Client: My target is a DUF1203 domain-containing protein, with this sequence: MRRQQMSFIFNALDDREFSHLYGLSDAELAAQGVVTRIADSPSFPCRVTLEGARIGERVLLLNHTHLDVNSPYRASYAIYVRDGAKTRRLAPGELPDYLQNAQIALRAFDRKALLVAYQLTPGSDAHDYLDEMLAQPEVAHVDVHFAGPGCYFGRVTRCP

My starting design is a 63-residue minibinder: MSDEEKLRELEEHFEGFLRELEFILKAAEKNGPPNPEKSLEVLFKSFIEDLKYFEKHGEFPHF

Predicted structure:
């Protein structure tokens, strides 16, 4: 008897949401509420590439509404996007290496964006929690945040 | 950086910690977390690690 194993996709943000900002001057970005930084360490995690920025690279700090629905859990957070970033595509069951040494929050939501489950965990332990959460049919997606300040990082969905 | 500026940065980081704690408590009112003791352990350890980073570098990590 063979059990069907569900797998998941870790979704980066789509670069088309931000491409209108790429290459703009600092003044043009500030007019749209976007702060620019020059990365002085690899600790500027980009939500489009799912990697830290390179030292010397220009990064955009902007407000992103990651759960833009009519729910008590409607939420936005400040996020970094590397200037010129292209969307990272990960394989089924793959997690970004950036999370391996991070402390993260897993927030599982149903199709009405109401909270079903949550867990704080080292990223190295996240795969098993994600399998458990997404095995619940009522879970539509799991949002991944950094544990400390709670900033949005990415979204996990079941693999079609 | 002045002591006042460092204190403000610390207070802002602590507000983030408090928001995540409130989220844990709100989730517990509904279905309950799978492992709430682990969640609290991770939250407090991550805050302590951020404080250690702040002491060493004069700023918090970027997220």
């Amino acid at each position: 008897m063979r059990r069907q194993q569900m797998s998941f996709i870790f979704n980066a943000l789509d670069d088309r949401e931000f491409s209108h900002l790429y290459g703009l001057s600092d003044a043009e970005l500030a007019a749209q509420g976007v702060v620019t930084r020059i990365a002085d360490s690899p600790s500027f995690p980009c939500r489009v590439t799912l990697e830290g920025a390179r030292i010397g690279e220009r990064v955009l700090l902007l407000n992103h509404t990651h759960l833009d629905v009519n729910s008590p859990y409607r939420a936005s957070y400040a996020i970094y996007v590397r200037d010129g970033a292209k969307t990272r595509r990960l394989a089924p069951g793959e997690l970004p290496d950036y999370l391996q040494n991070a402390q993260i929050a897993l927030r599982a939501f149903d199709r009405k964006a109401l909270l079903v489950a949550y867990q704080l965990t080292p990223g190295s332990d996240a795969h098993d929690y994600l399998d458990e959460m997404l095995a619940q049919p009522e879970v539509a997606h799991v949002d991944v945040h950094f544990a400390g300040p709670g900033c949005y990082f990415g979204r996990v969905t079941r693999c079609p | 950086m002045s002591d006042e500026e460092k204190l403000r940065e610390l207070e802002e980081h602590f507000e983030g910690f408090l928001r995540e704690l409130e989220f844990i408590l709100k989730a517990a009112e509904k279905n309950g977390p799978p492992n709430p003791e682990k969640s609290l352990e991770v939250l407090f350890k991550s805050f302590i690690e951020d404080l250690k980073y702040f002491e060493k570098h004069g700023e918090f990590p970027h997220f």

Where does it sit?

Consultant: Every structure and binding outcome here is predicted rather than measured. The binder's two helices lie against target strands that carry Gln103, Arg107 and Val116 through Pro122. Binder Glu20 forms a salt bridge with target Arg107, while binder Ser39 hydrogen-bonds to target Gln119 and the Leu120 backbone. The binder's tail reaches target Phe44, Tyr80 and Phe146. The best design so far serves as the template for each variant.

Client: Is the interaction likely to be reinforced by Glu20Asp/Ile24Leu/Ser39Gln/His62Trp?

Consultant: No, it is likely to be badly undermined, with no reliable binding pose. The shorter aspartate may fail to reach target Arg107, and glutamine may not fit where serine bonds to the strand, but neither change is isolated.

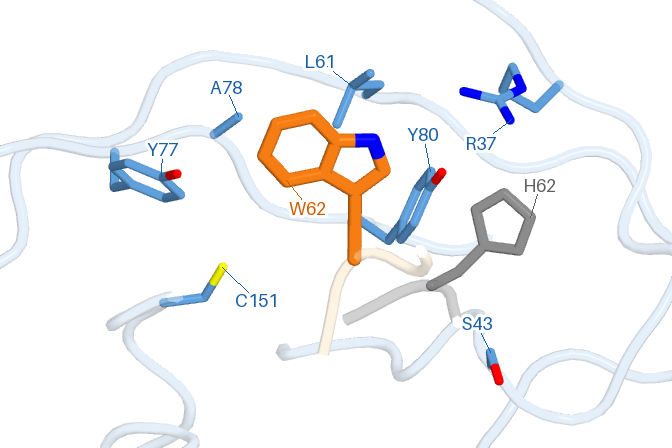
Binder His62Trp is shown near target Tyr77, Tyr80 and Cys151, with the old side chain gray, the new one orange and target residues blue. Only one of the repeated predictions is pictured each time, with dashes for its possible hydrogen bonds; the text goes by what most predictions agree on, which may be fewer bonds.

Client: Is Leu7Ile/Gly32Leu likely to hurt the interaction?

Consultant: No, it should help, and this becomes the template. Binder Gly32 has no stable contact, whereas leucine rests against target Leu115 and Val116, though binder Asn31 loses its bond to the latter's backbone. Position 7 stays off the interface, so the added hydrophobic contact is the likelier cause.

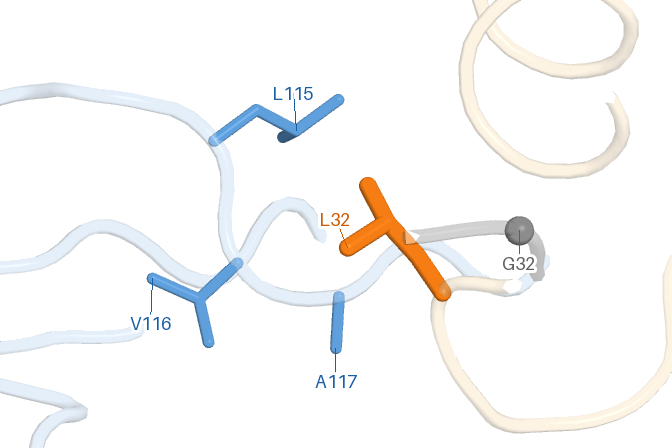
Binder Gly32Leu is shown with target Leu115, Val116 and Ala117.

Client: Give me a call on Phe23Leu/Val42Thr: keep, cut, or indifferent?

Consultant: Keep both; predicted binding improves. Binder Leu23 holds target Arg107 and Tyr118 but gives up Tyr73 and Leu115. Threonine meets target Gln103, Leu120 and Thr121 just as valine does. The binder's central loop gains contact with target Ala117 and Glu132, but contacts at the changed positions don't explain the improvement.

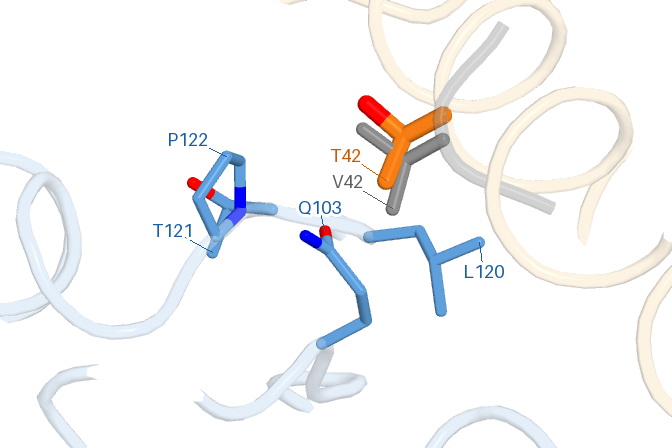
Binder Val42Thr is shown with target Gln103, Leu120 and Thr121.

Client: Does Arg19Lys/Leu32Ile retain less affinity than the template?

Consultant: Yes, it is predicted to retain far less. Lysine loses arginine's hydrogen bond to the target Pro149 backbone. Isoleucine keeps target Ala117 but lets go of Leu115 and Val116, perhaps because it branches closer to the backbone. Either loss could matter.

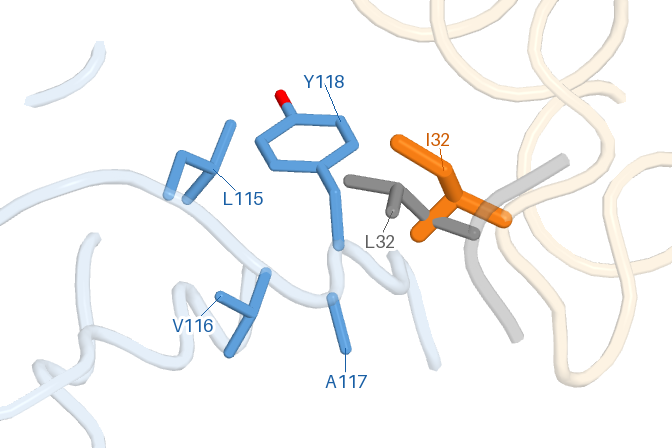
Binder Leu32Ile is shown beside target Leu115 through Tyr118.

Client: Is Glu29Lys/Phe63Tyr likely to strengthen the interaction?

Consultant: No, it likely weakens it. Binder position 29 makes no lasting contact either way. Tyrosine keeps phenylalanine's contacts with target Phe146, Pro149 and Cys151 but not Gly148, and binder Arg19 loses its hydrogen bond. Other contacts form, however, so the cause is unclear.

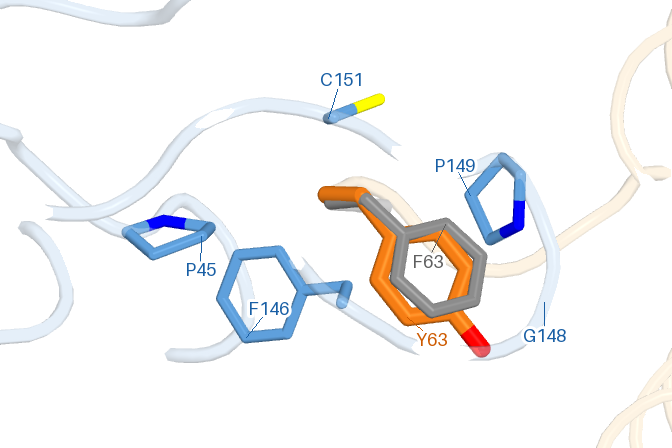
Binder Phe63Tyr is shown with target Phe146, Gly148, Pro149 and Cys151.

Client: Would you expect His13Ile/Glu20Trp to hurt?

Consultant: Yes, it likely hurts severely, and the binder has no dependable placement. In the template, binder His13 touches target Gly148, while binder Glu20 pairs with target Arg107 and hydrogen-bonds to Tyr118. Replacing that carboxylate with a bulky neutral ring is the more plausible culprit.

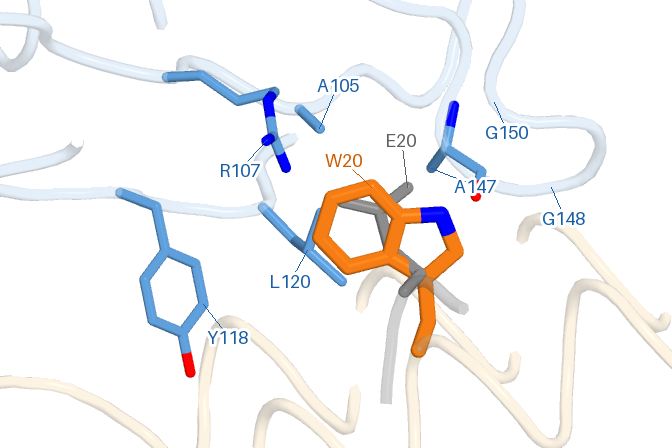
Binder Glu20Trp is shown with target Arg107, Tyr118 and Leu120.

Client: Keep, cut, or indifferent on Leu32Asn/Ser39Lys?

Consultant: Cut; modelled binding worsens sharply, with no convincing pose. Asparagine puts a polar amide where leucine covers target Leu115, Val116 and Ala117. Lysine puts a long charged chain where serine bonds closely to the target strand. Either could disrupt the fit.

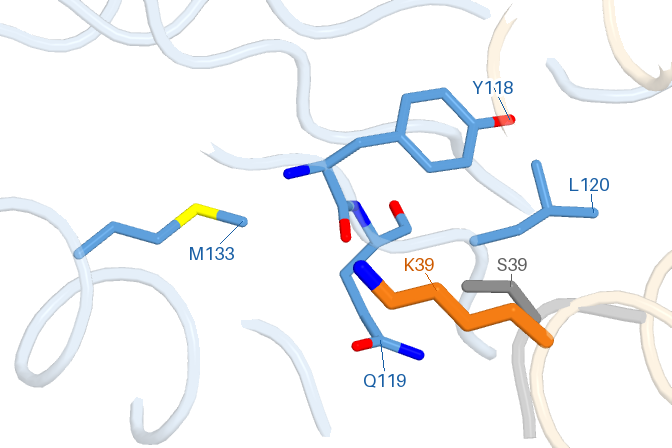
Binder Ser39Lys, laid onto the template's pose, is shown with target Tyr118, Gln119, Leu120 and Met133.

Client: Does Gly16Leu/Asn35Ala hold less affinity than the template?

Consultant: Yes, much less is expected, and its placement is uncertain. Binder Gly16 grazes target Gly148 and Pro149, so leucine may crowd that loop. Binder Asn35 bonds to target Gln119 through its backbone, which alanine could also do, though it might reshape the binder's loop.

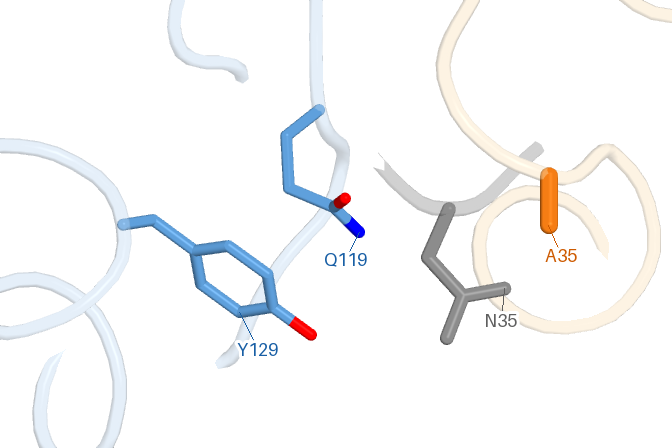
Binder Asn35Ala is shown with target Gln119 and Tyr129.

Client: Is the interaction likely to be reinforced by Gly16Ala/Leu23Phe/Ile24Leu/Pro34Ile?

Consultant: Yes, likely greatly reinforced, and all four changes enter the template. Alanine settles against target Pro149, phenylalanine regains target Tyr73 and Leu115, and leucine adds target Leu120. Binder Ile34 keeps proline's contacts with target Tyr129, Glu132 and Met133. Unlike proline, it has a backbone NH, and its backbone now bonds to target Tyr118 and Gln119. Binder Leu32 also bonds to that tyrosine's backbone, as binder Pro33 stops doing so. This strand-like pairing may contribute, but the credit can't be divided.

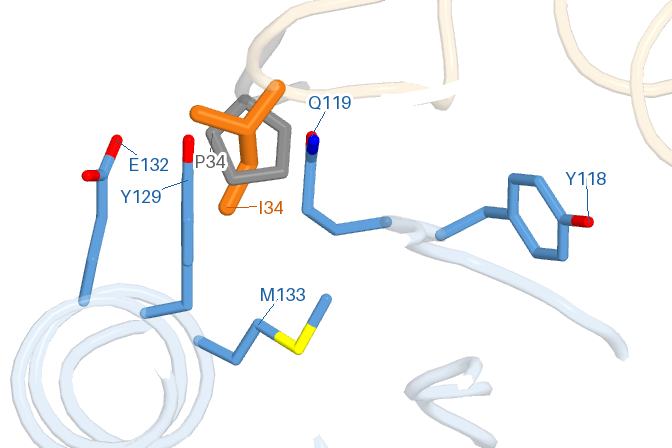
Binder Pro34Ile is shown with target Tyr118, Gln119, Tyr129, Glu132 and Met133.

Client: Is Phe17Trp/Phe23Leu likely to do harm?

Consultant: No, the interaction probably stays the same, so the template stands. Binder position 17 goes from brushing target Gly148 to a backbone hydrogen bond with it, while leucine again gives up target Tyr73 and Leu115. The effects may cancel, or both may be small.

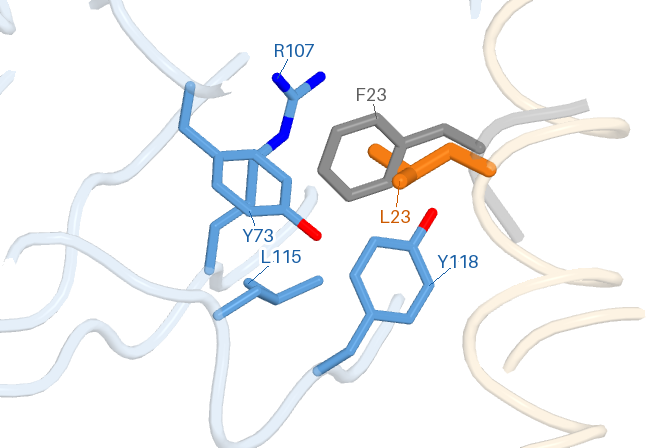
Binder Phe23Leu is shown with target Tyr73, Arg107, Leu115 and Tyr118.

Client: What is your call on Ile34Phe/Ser46Ala?

Consultant: Cut; computed binding worsens. Phenylalanine lies against target Tyr118 and Gln119 but loses isoleucine's backbone bonds and its contacts with the target helix, suggesting the ring fits poorly. Alanine trades serine's bond to target Gly148 for contact with Ala147.

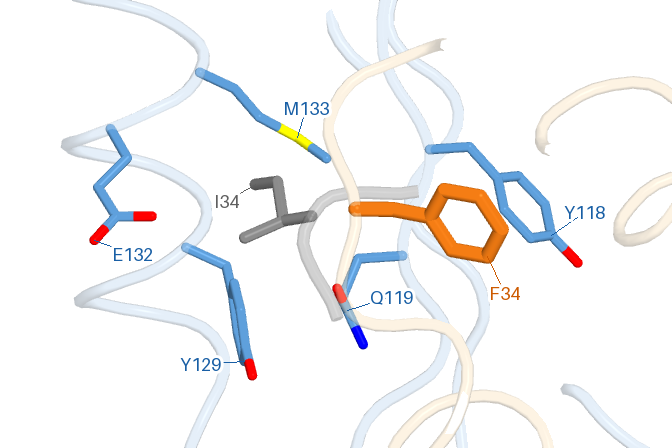
Binder Ile34Phe is shown with target Tyr118, Gln119, Tyr129 and Met133.

Client: Does Pro33Val/Ser46Ala/Phe47Tyr/Phe63Tyr retain less affinity than the template?

Consultant: No, it is predicted to hold more, and it becomes the template. Valine touches target Tyr118 more lightly than proline, alanine makes the same trade as before, and binder position 47 has no stable contact. Binder Tyr63 keeps phenylalanine's partners. These contacts don't account for the gain.

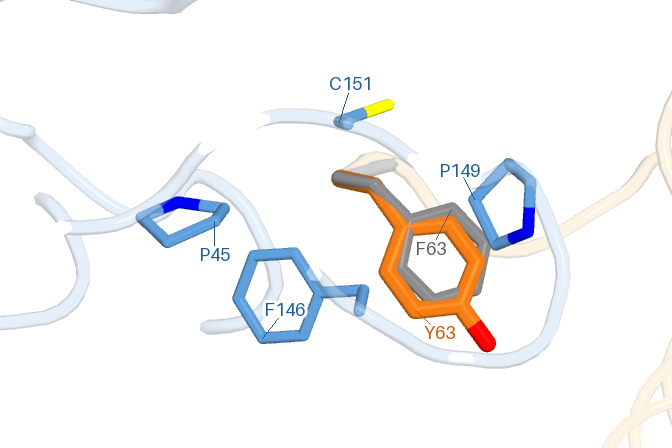
Binder Phe63Tyr is shown with target Pro45, Phe146, Pro149 and Cys151.

Client: Should Phe23His/Tyr63Lys reinforce the interaction?

Consultant: No, it is likely left as is, and neither change is kept. Histidine retains only target Tyr118. Lysine leaves target Phe146, Pro149 and Cys151 for Phe44 and Tyr80, which binder His62 gives up. It also gains a backbone bond to target Ser43, while nearing the like charge of Arg37. The tail seems able to rearrange.

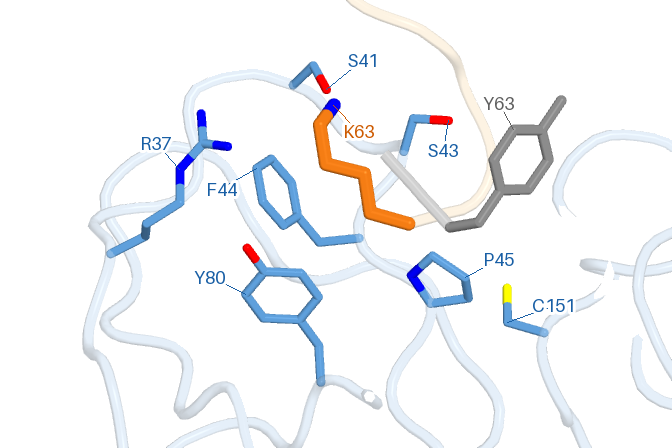
Binder Tyr63Lys is shown with target Arg37, Ser43, Phe44 and Tyr80.

Client: Is Phe17Leu/Leu24Ile/Leu32Pro/Ala46Ile likely to hurt?

Consultant: Yes, it likely hurts a great deal. Proline loses leucine's contacts with target Leu115 and Val116 and its backbone bond to Tyr118. Binder Ile34 loses its backbone bonds too, so proline may be breaking the pairing. Binder positions 17 and 24 also release target Gly148 and Leu120 respectively, while position 46 keeps its partners.

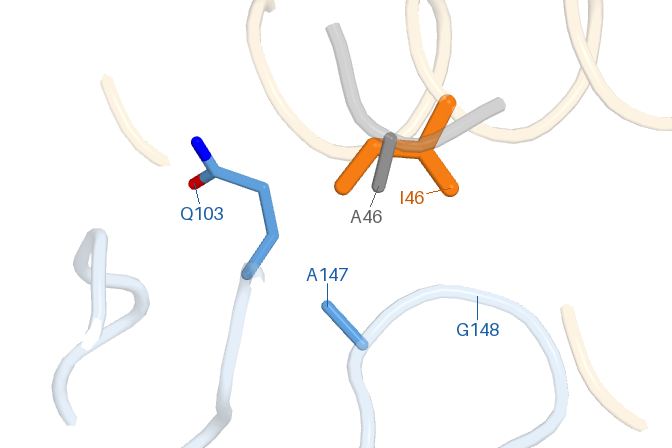
Binder Ala46Ile is shown with target Gln103, Ala147 and Gly148.

Client: Keep, cut, or indifferent on His13Trp/Glu20Gln/Ser39Val/Glu49Ser?

Consultant: Cut; predicted binding drops. Glutamine reduces the salt bridge with target Arg107 to a hydrogen bond, and valine touches target Gln119 and Leu120 without serine's hydrogen bonds. Tryptophan loses target Pro149, and binder Ser49 loses a faint contact with target Gln103. The weakened polar contacts are a plausible cause.

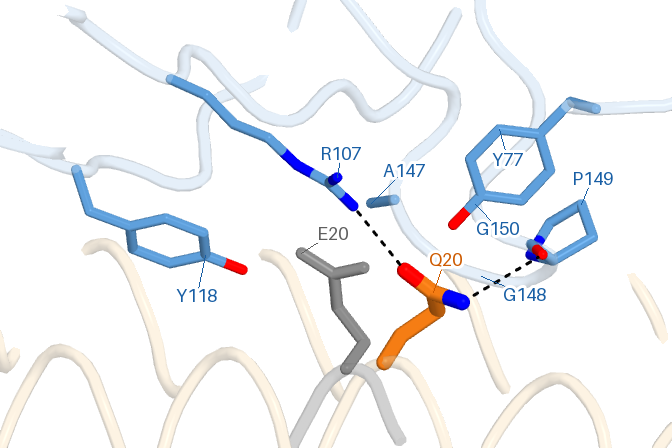
Binder Glu20Gln is shown with target Arg107, Tyr118, Pro149 and Gly150.

Client: Does Thr42Val/Tyr63Phe retain less affinity than the template?

Consultant: No, its expected affinity is about the same, so the template stays. Valine keeps threonine's partners, and phenylalanine keeps tyrosine's except target Cys151. Binder Lys38 loses a salt bridge to target Asp125 without evident cost. Neither hydroxyl appears essential.

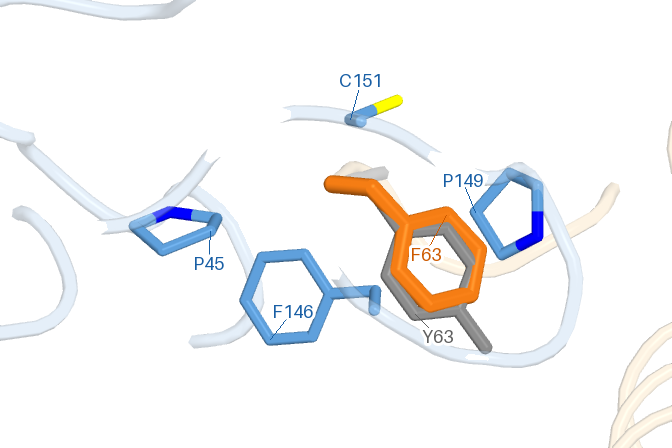
Binder Tyr63Phe is shown with target Phe146, Pro149 and Cys151.

Client: Which design is best overall?

Consultant: The one carrying Leu7Ile/Gly16Ala/Ile24Leu/Gly32Leu/Pro33Val/Pro34Ile/Val42Thr/Ser46Ala/Phe47Tyr/Phe63Tyr. It is predicted to bind far better than the start, with a confidently modelled interface: MSDEEKIRELEEHFEAFLRELEFLLKAAEKNLVINPEKSLETLFKAYIEDLKYFEKHGEFPHY

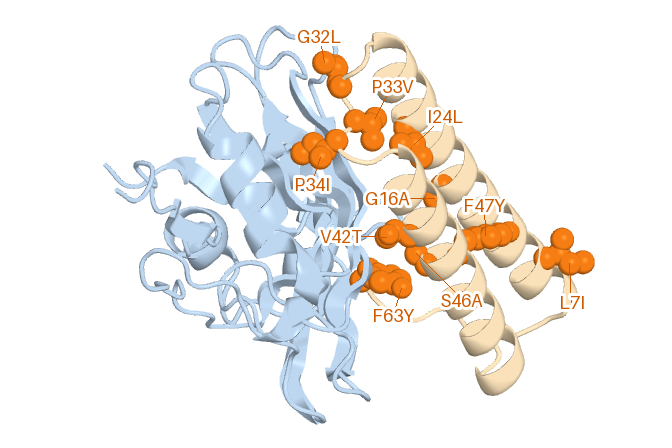
The final complex shows the target in pale blue and the binder in pale orange, with side chains that differ from the start as orange spheres.

Client: What does this target want from a binder?

Consultant: The changes come in groups, so these preferences are inferences. The predictions favor a binder loop that pairs its backbone with target Tyr118 and Gln119, with leucine at 32 covering target Leu115 and Val116, and isoleucine at 34 meeting target Tyr129 and Met133. They also favor glutamate at binder position 20 for target Arg107, and a small hydrogen-bonding serine at 39 for target Gln119 and Leu120.

Around these, they favor alanine at binder position 16 against target Pro149, and leucine at 24 against target Tyr118 and Leu120. Binder positions 23, 42 and 63 look more tolerant: phenylalanine reaches furthest at 23, threonine or valine serves at 42, and either tyrosine or phenylalanine suits 63.

On the binder, the predictions argue against shortening or neutralizing Glu20, replacing Ser39 with something larger, adding much bulk at 16 or 34, or putting isoleucine, asparagine or proline at 32.